Side-chain changes in a minibinder against a ribbon-helix-helix protein

Target, a ribbon-helix-helix domain-containing protein from Alphaproteobacteria: MSNQIKKTIVLSGHNTSIALEKEFWVQLKKITSKGNLKLDDLIQKIDKKDRKGSLASEIRVYILKSIENDRKDTSNKL

Starting minibinder, 67 residues: SAKIRIQRMLQRAYRRDLAQTQRRLRQTQQQGQGGAQQRQQRRARAFIRELREALRLGARMLREEMQ

The predicted pose of the binder on its target:
Amino acid sequence: MSNQIKKTIVLSGHNTSIALEKEFWVQLKKITSKGNLKLDDLIQKIDKKDRKGSLASEIRVYILKSIENDRKDTSNKL
Amino acid sequence: SAKIRIQRMLQRAYRRDLAQTQRRLRQTQQQGQGGAQQRQQRRARAFIRELREALRLGARMLREEMQ
């Protein structure tokens, strides 16, 4: 349950190690695939906001908001 | 259900993040009232608000999945 997977991401020309639970990595892959984005570019975009918490924490909040938006994009189907 | 399991894990992670951010805020308040400390406190308070909103949203989504 609390197993974190560590991946190295390039942020602003520096290697940065990010540890997230597997399910968060799965959701990030869905977001990047849907948006045709590279993971490093998405994380850099998250890190460019006026960051209020740790990078990992900001990423987790971003993922929740993306899941919520996906649920709203689901319309009734006939 | 897999969706319920994922949402419960997300809730636990957000509670951990909230507790960590609250501890950082308290530590910063103990370090003084300089401009850098005030900016850090404002950022931590803003993130606490975001994490509380994330917890509320996650709880709503979990209730919907359990219907």

The site was largely helical, with nonpolar target residues F24, V61, L64 and I67 set among charged ones. Binder helix 1 lay against target E21, E23, F24 and R60, while binder helix 2 ran from the target loop at K52 along the helix carrying S57 through R71. All structures and binding effects described here were predicted by computation, and none was measured. Each round began from the best design so far and was compared with it, and only superior variants were carried forward.

1. Mutating R to P at position 24 and F to I at position 47 gave a design inferior by the score. No reliable pose emerged. Binder F47 had covered target K52, G53, S57, E58 and V61, while R24 only grazed target S54. Proline may have disrupted helix 1, and isoleucine may have covered less surface than the ring.

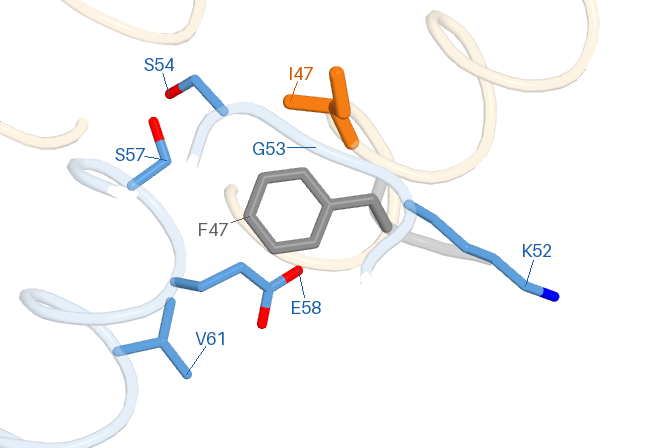
F to I at position 47, with the old side chain gray, the new one orange, and target residues including K52, S57 and V61 blue. Each close-up shows one of several predicted models, with close polar atoms joined by dashes; the text follows the consensus of the predictions, so the two can differ.

2. M to Y at position 61 was inferior by the score. The methionine had rested against target L64, I67, E68 and R71, and the variant could not be placed with confidence. A rigid ring perhaps fitted this surface less readily than a flexible chain.

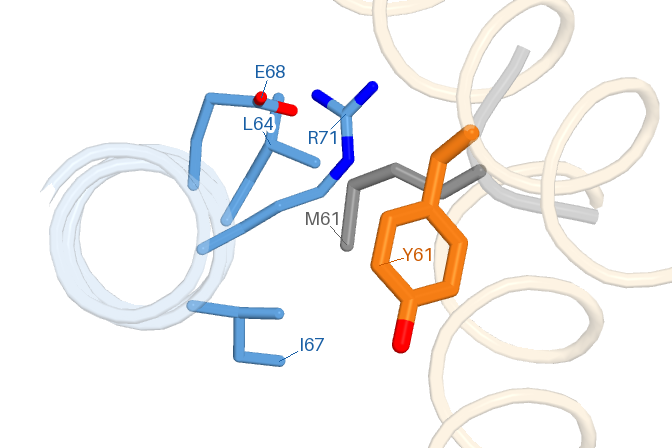
M to Y at position 61, beside target L64, I67, E68 and R71.

3. M to L at position 9 left the score about level. Leucine kept the packing against target E23 and F24 but no longer reached E21. Either nonpolar side chain seemed adequate, and methionine stayed.

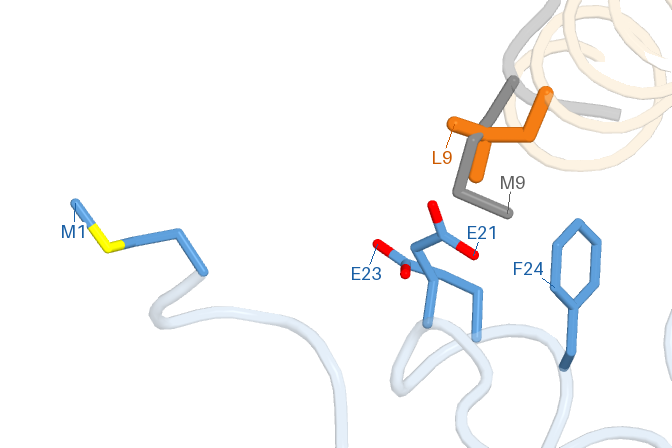
M to L at position 9, near target E21, E23 and F24.

4. With E to I at position 50, the design was far superior by the score and became the best so far. Glutamate had formed a salt bridge with target K52 but also sat near the negative E58. Isoleucine packed against target K52 and V61. Relief of charge repulsion and added nonpolar contact probably outweighed the lost salt bridge.

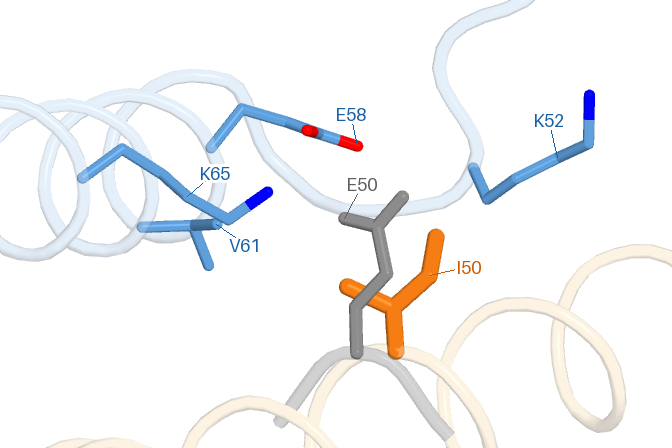
E to I at position 50, with target K52, E58, V61 and K65.

5. I to T at position 50, together with E to D at position 64, proved inferior by the score. Threonine still touched target V61 but lost K52, and the shorter aspartate gave up the salt bridge to target R71. Either loss could have accounted for the decline.

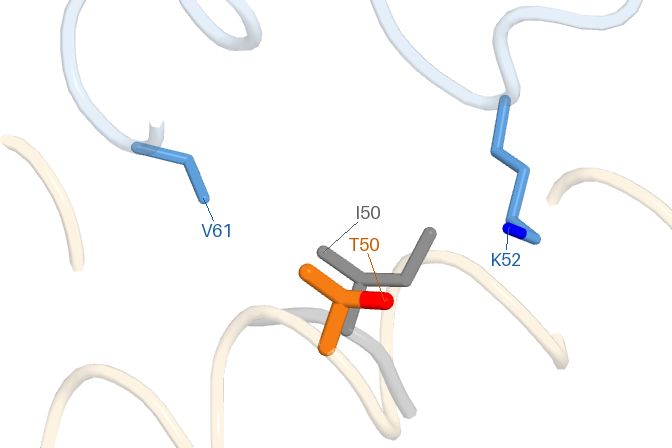
I to T at position 50, beside target K52 and V61.

6. This round paired L to S at position 10 with L to V at position 57, and the result was far inferior by the score. Binder L10 had contacted target F24, R60 and L64, while binder L57 met target L64, K65 and E68. The variant had no dependable pose, plausibly because both helices lost nonpolar bulk around target L64.

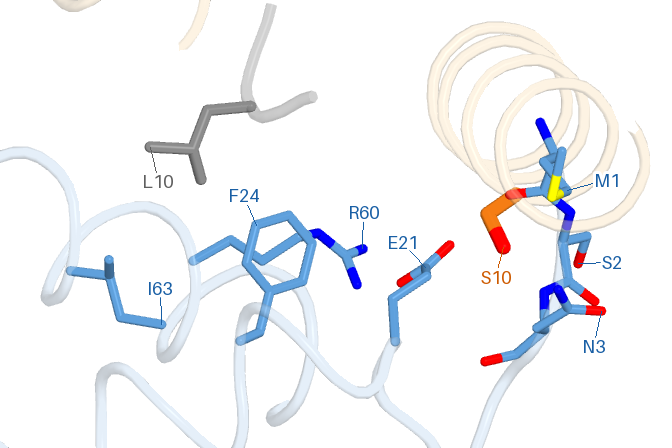
L to S at position 10, laid onto the earlier design's pose, near target F24, R60 and I63.

7. By the score, R to W at position 16 was far inferior. Arginine had sat near the like-charged target R60, yet tryptophan found no lasting contact and the binder shifted. Removing a repulsion was evidently not enough, perhaps because the large ring did not suit the original arrangement.

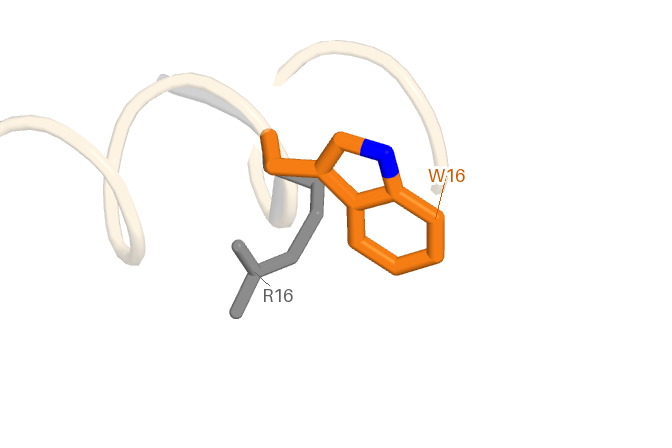
R to W at position 16, with the old binder laid onto the new pose.

8. Changing M to R at position 9 made the design inferior by the score. Arginine formed a salt bridge with target E23 but gave up methionine's packing against target E21 and F24. Since leucine had kept F24 and been tolerated, that nonpolar contact seemed more valuable than the new charge pair.

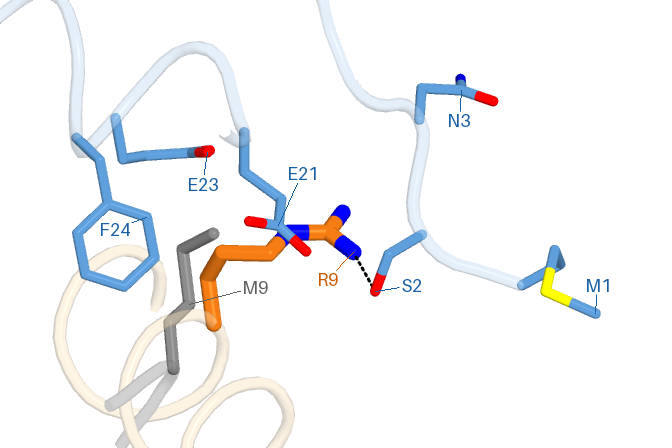
M to R at position 9, near target E21, E23 and F24.

9. Two mutations, K to M at position 3 and I to L at position 6, produced a design far superior by the score, and both were kept. Lysine had lacked a stable partner, whereas methionine reached target I67. Position 6 retained target Q27 and exchanged E23 for F24. Greater nonpolar coverage was a likely reason, although neither mutation was tested alone.

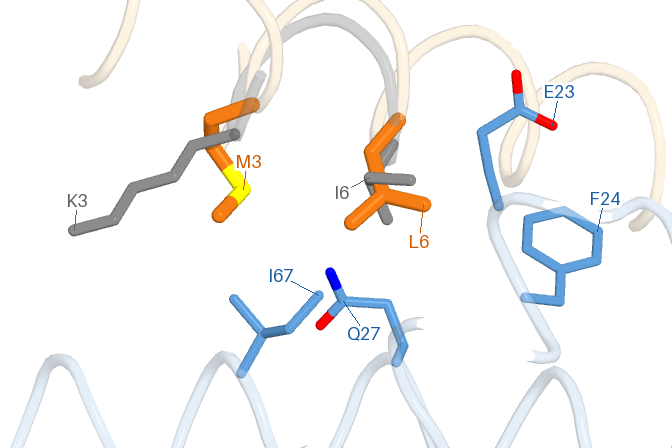
I to L at position 6 and K to M at position 3, with target E23, F24, Q27 and I67.

10. A to G at position 13 with M to E at position 61 came out far inferior by the score. No trustworthy pose was obtained. Alanine had only brushed target R60, but glycine could have loosened helix 1. Glutamate put a negative charge where methionine had lain against target L64, I67 and E68, probably a poor match for nonpolar and acidic neighbours.

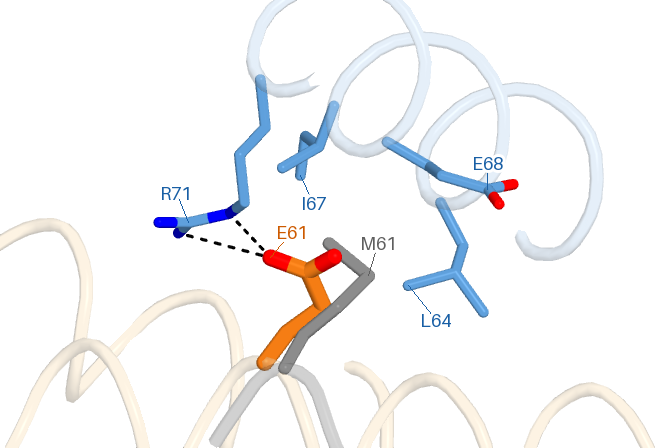
M to E at position 61, with target L64, I67, E68 and R71.

11. The variant carrying R to M at position 43 and F to N at position 47 was far inferior by the score. Position 43 lost its hydrogen bond to the backbone of target R51. Asparagine offered a hydrogen bond to target S57 in place of the ring's broad packing, and binder I50 lost target V61. The new polar contact apparently could not repay these losses.

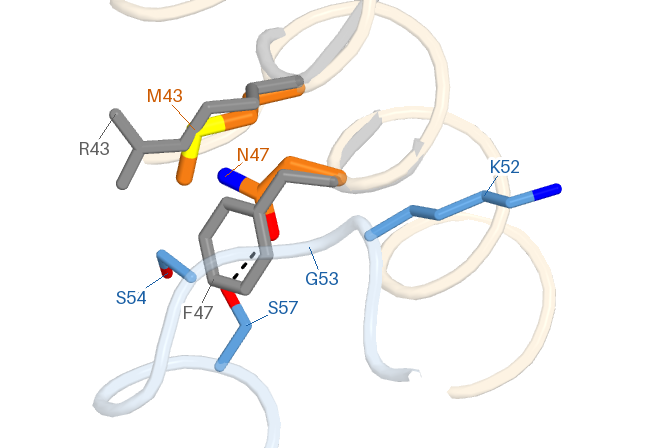
F to N at position 47 and R to M at position 43, with the old binder laid onto the new pose near target K52, G53, S54 and S57.

12. L to I at position 57 and E to L at position 65 made little difference to the score and were not retained. Isoleucine preserved the contacts with target L64 and E68. Leucine packed against target R71, which glutamate had scarcely reached, and binder R60 gained a salt bridge to target E68. Binder L10 lost target R60, so gains and losses may have cancelled.

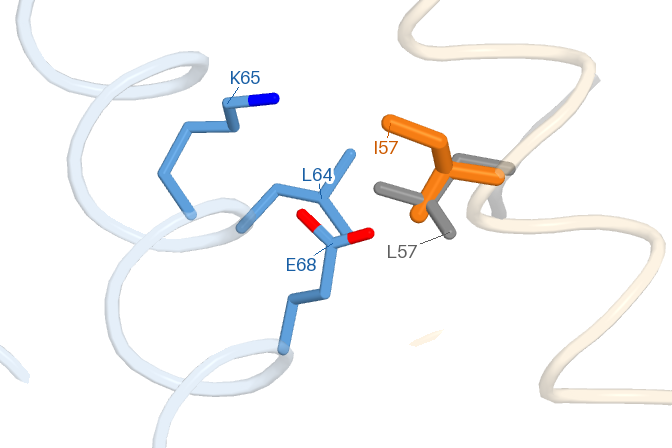
L to I at position 57, beside target L64, K65 and E68.

13. Combining R to Y at position 5 with F to S at position 47 left the design far inferior by the score. Tyrosine replaced a salt bridge to target E23 with packing. Serine only skimmed target K52 and G53, where the ring had also covered S57 and E58. Lost coverage was a plausible cause, though the missing salt bridge may have contributed.

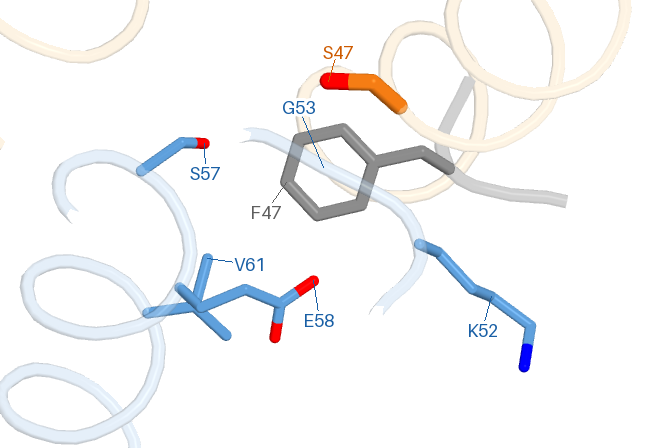
F to S at position 47, near target K52, G53, S57 and E58.

14. On its own, F to M at position 47 was far inferior by the score. Methionine touched the same target residues, K52, G53, S57 and E58, so its partners did not explain the result. Together with the earlier replacements here, it suggested a need for phenylalanine's flat, rigid shape.

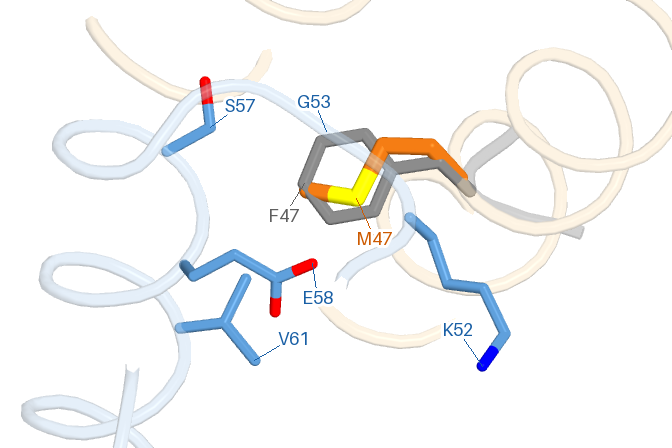
F to M at position 47, with target K52, G53, S57 and E58.

15. Y to L at position 14 and A to V at position 54 were together superior by the score, and both were carried forward. Leucine kept target R60 and V61 but lost tyrosine's contact with L64 and its hydrogen bond to the R60 backbone. Valine packed against target L64, which alanine had hardly touched. Elsewhere, binder L10 gained target I63 and binder A13 gained target F24, while binder I50 lost target V61. Redistributing bulk between the helices may have improved the fit.

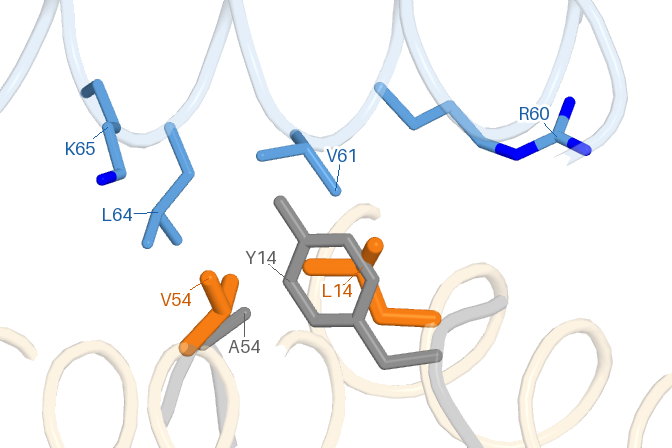
Y to L at position 14 and A to V at position 54, with target R60, V61, L64 and K65.

16. After M to V at position 3 and R to K at position 5, the score was essentially unchanged, and neither was kept. Lysine maintained the salt bridge to target E23. Methionine by then only grazed target I67, and valine made no consistent contact, suggesting that packing from position 3 mattered little in this design.

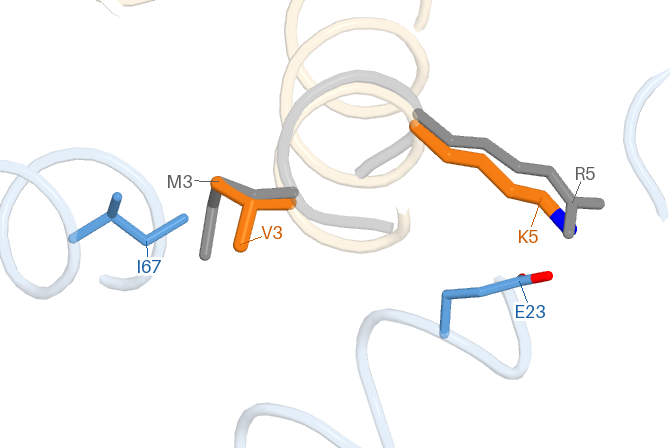
R to K at position 5 and M to V at position 3, near target E23 and I67.

17. L to H at position 6 plus A to G at position 46 yielded a design inferior by the score. Leucine had contacted target F24, Q27 and I67, whereas histidine lay against E23. Glycine lost most of alanine's contact with target K52. Reduced nonpolar packing and a more flexible helix 2 were both possible causes.

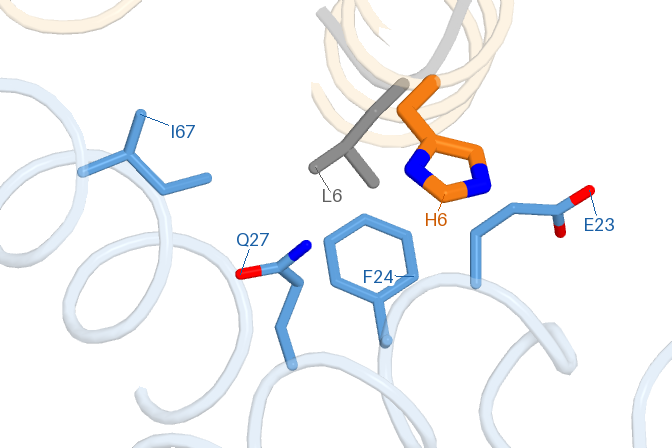
L to H at position 6, beside target E23, F24, Q27 and I67.

18. L to F at position 10 and A to F at position 13 proved far inferior by the score. Binder F10 exchanged target R60 for I67, and binder F13 added target E21 and R60. However, binder L6, M9 and L14 lost target I67, F24 and V61, respectively. The rings probably crowded their neighbours away from the surface.

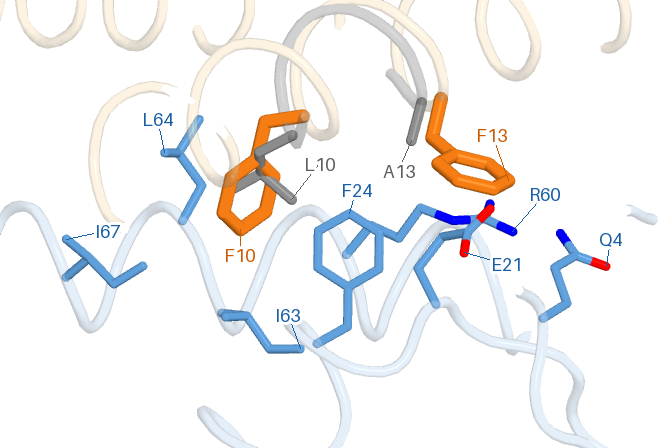
L to F at position 10 and A to F at position 13, with target E21, F24, R60, I63, L64 and I67.

The best design overall came from round 15 and was far superior to the start by the score. It carried M3, L6, L14, I50 and V54, and its interface was predicted with confidence.

Final sequence: SAMIRLQRMLQRALRRDLAQTQRRLRQTQQQGQGGAQQRQQRRARAFIRILREVLRLGARMLREEMQ

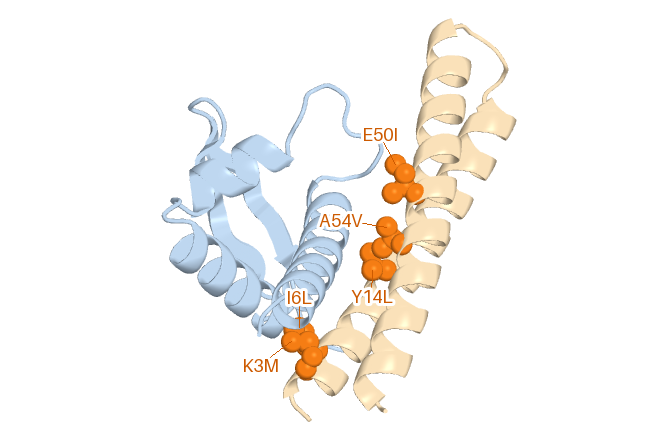
The final complex, with the target pale blue, the binder pale orange, and side chains that differ from the start as orange spheres.

The predictions favored moderately sized nonpolar side chains over target F24, V61, I63, L64 and I67. Binder L6, M9, L10 and L14 supplied these from helix 1, alongside a small A13, and V54, L57 and M61 did so from helix 2. Phenylalanine was preferred at binder position 47, against target K52 and G53. At position 50, isoleucine was favored over an acid near target E58, although its packing did not persist in the final model.

Around this core, the modelled interface paired binder R5 and R16 with target E23 and E21, binder D17 with target S57 and R60, and binder E64 and E65 with target R71. The predictions disfavored replacing binder F47, placing arginine at position 9, or putting large rings at 16 or 61. Less directly, paired mutations argued against polar or oversized side chains in the core, and against glycine or proline within the helices.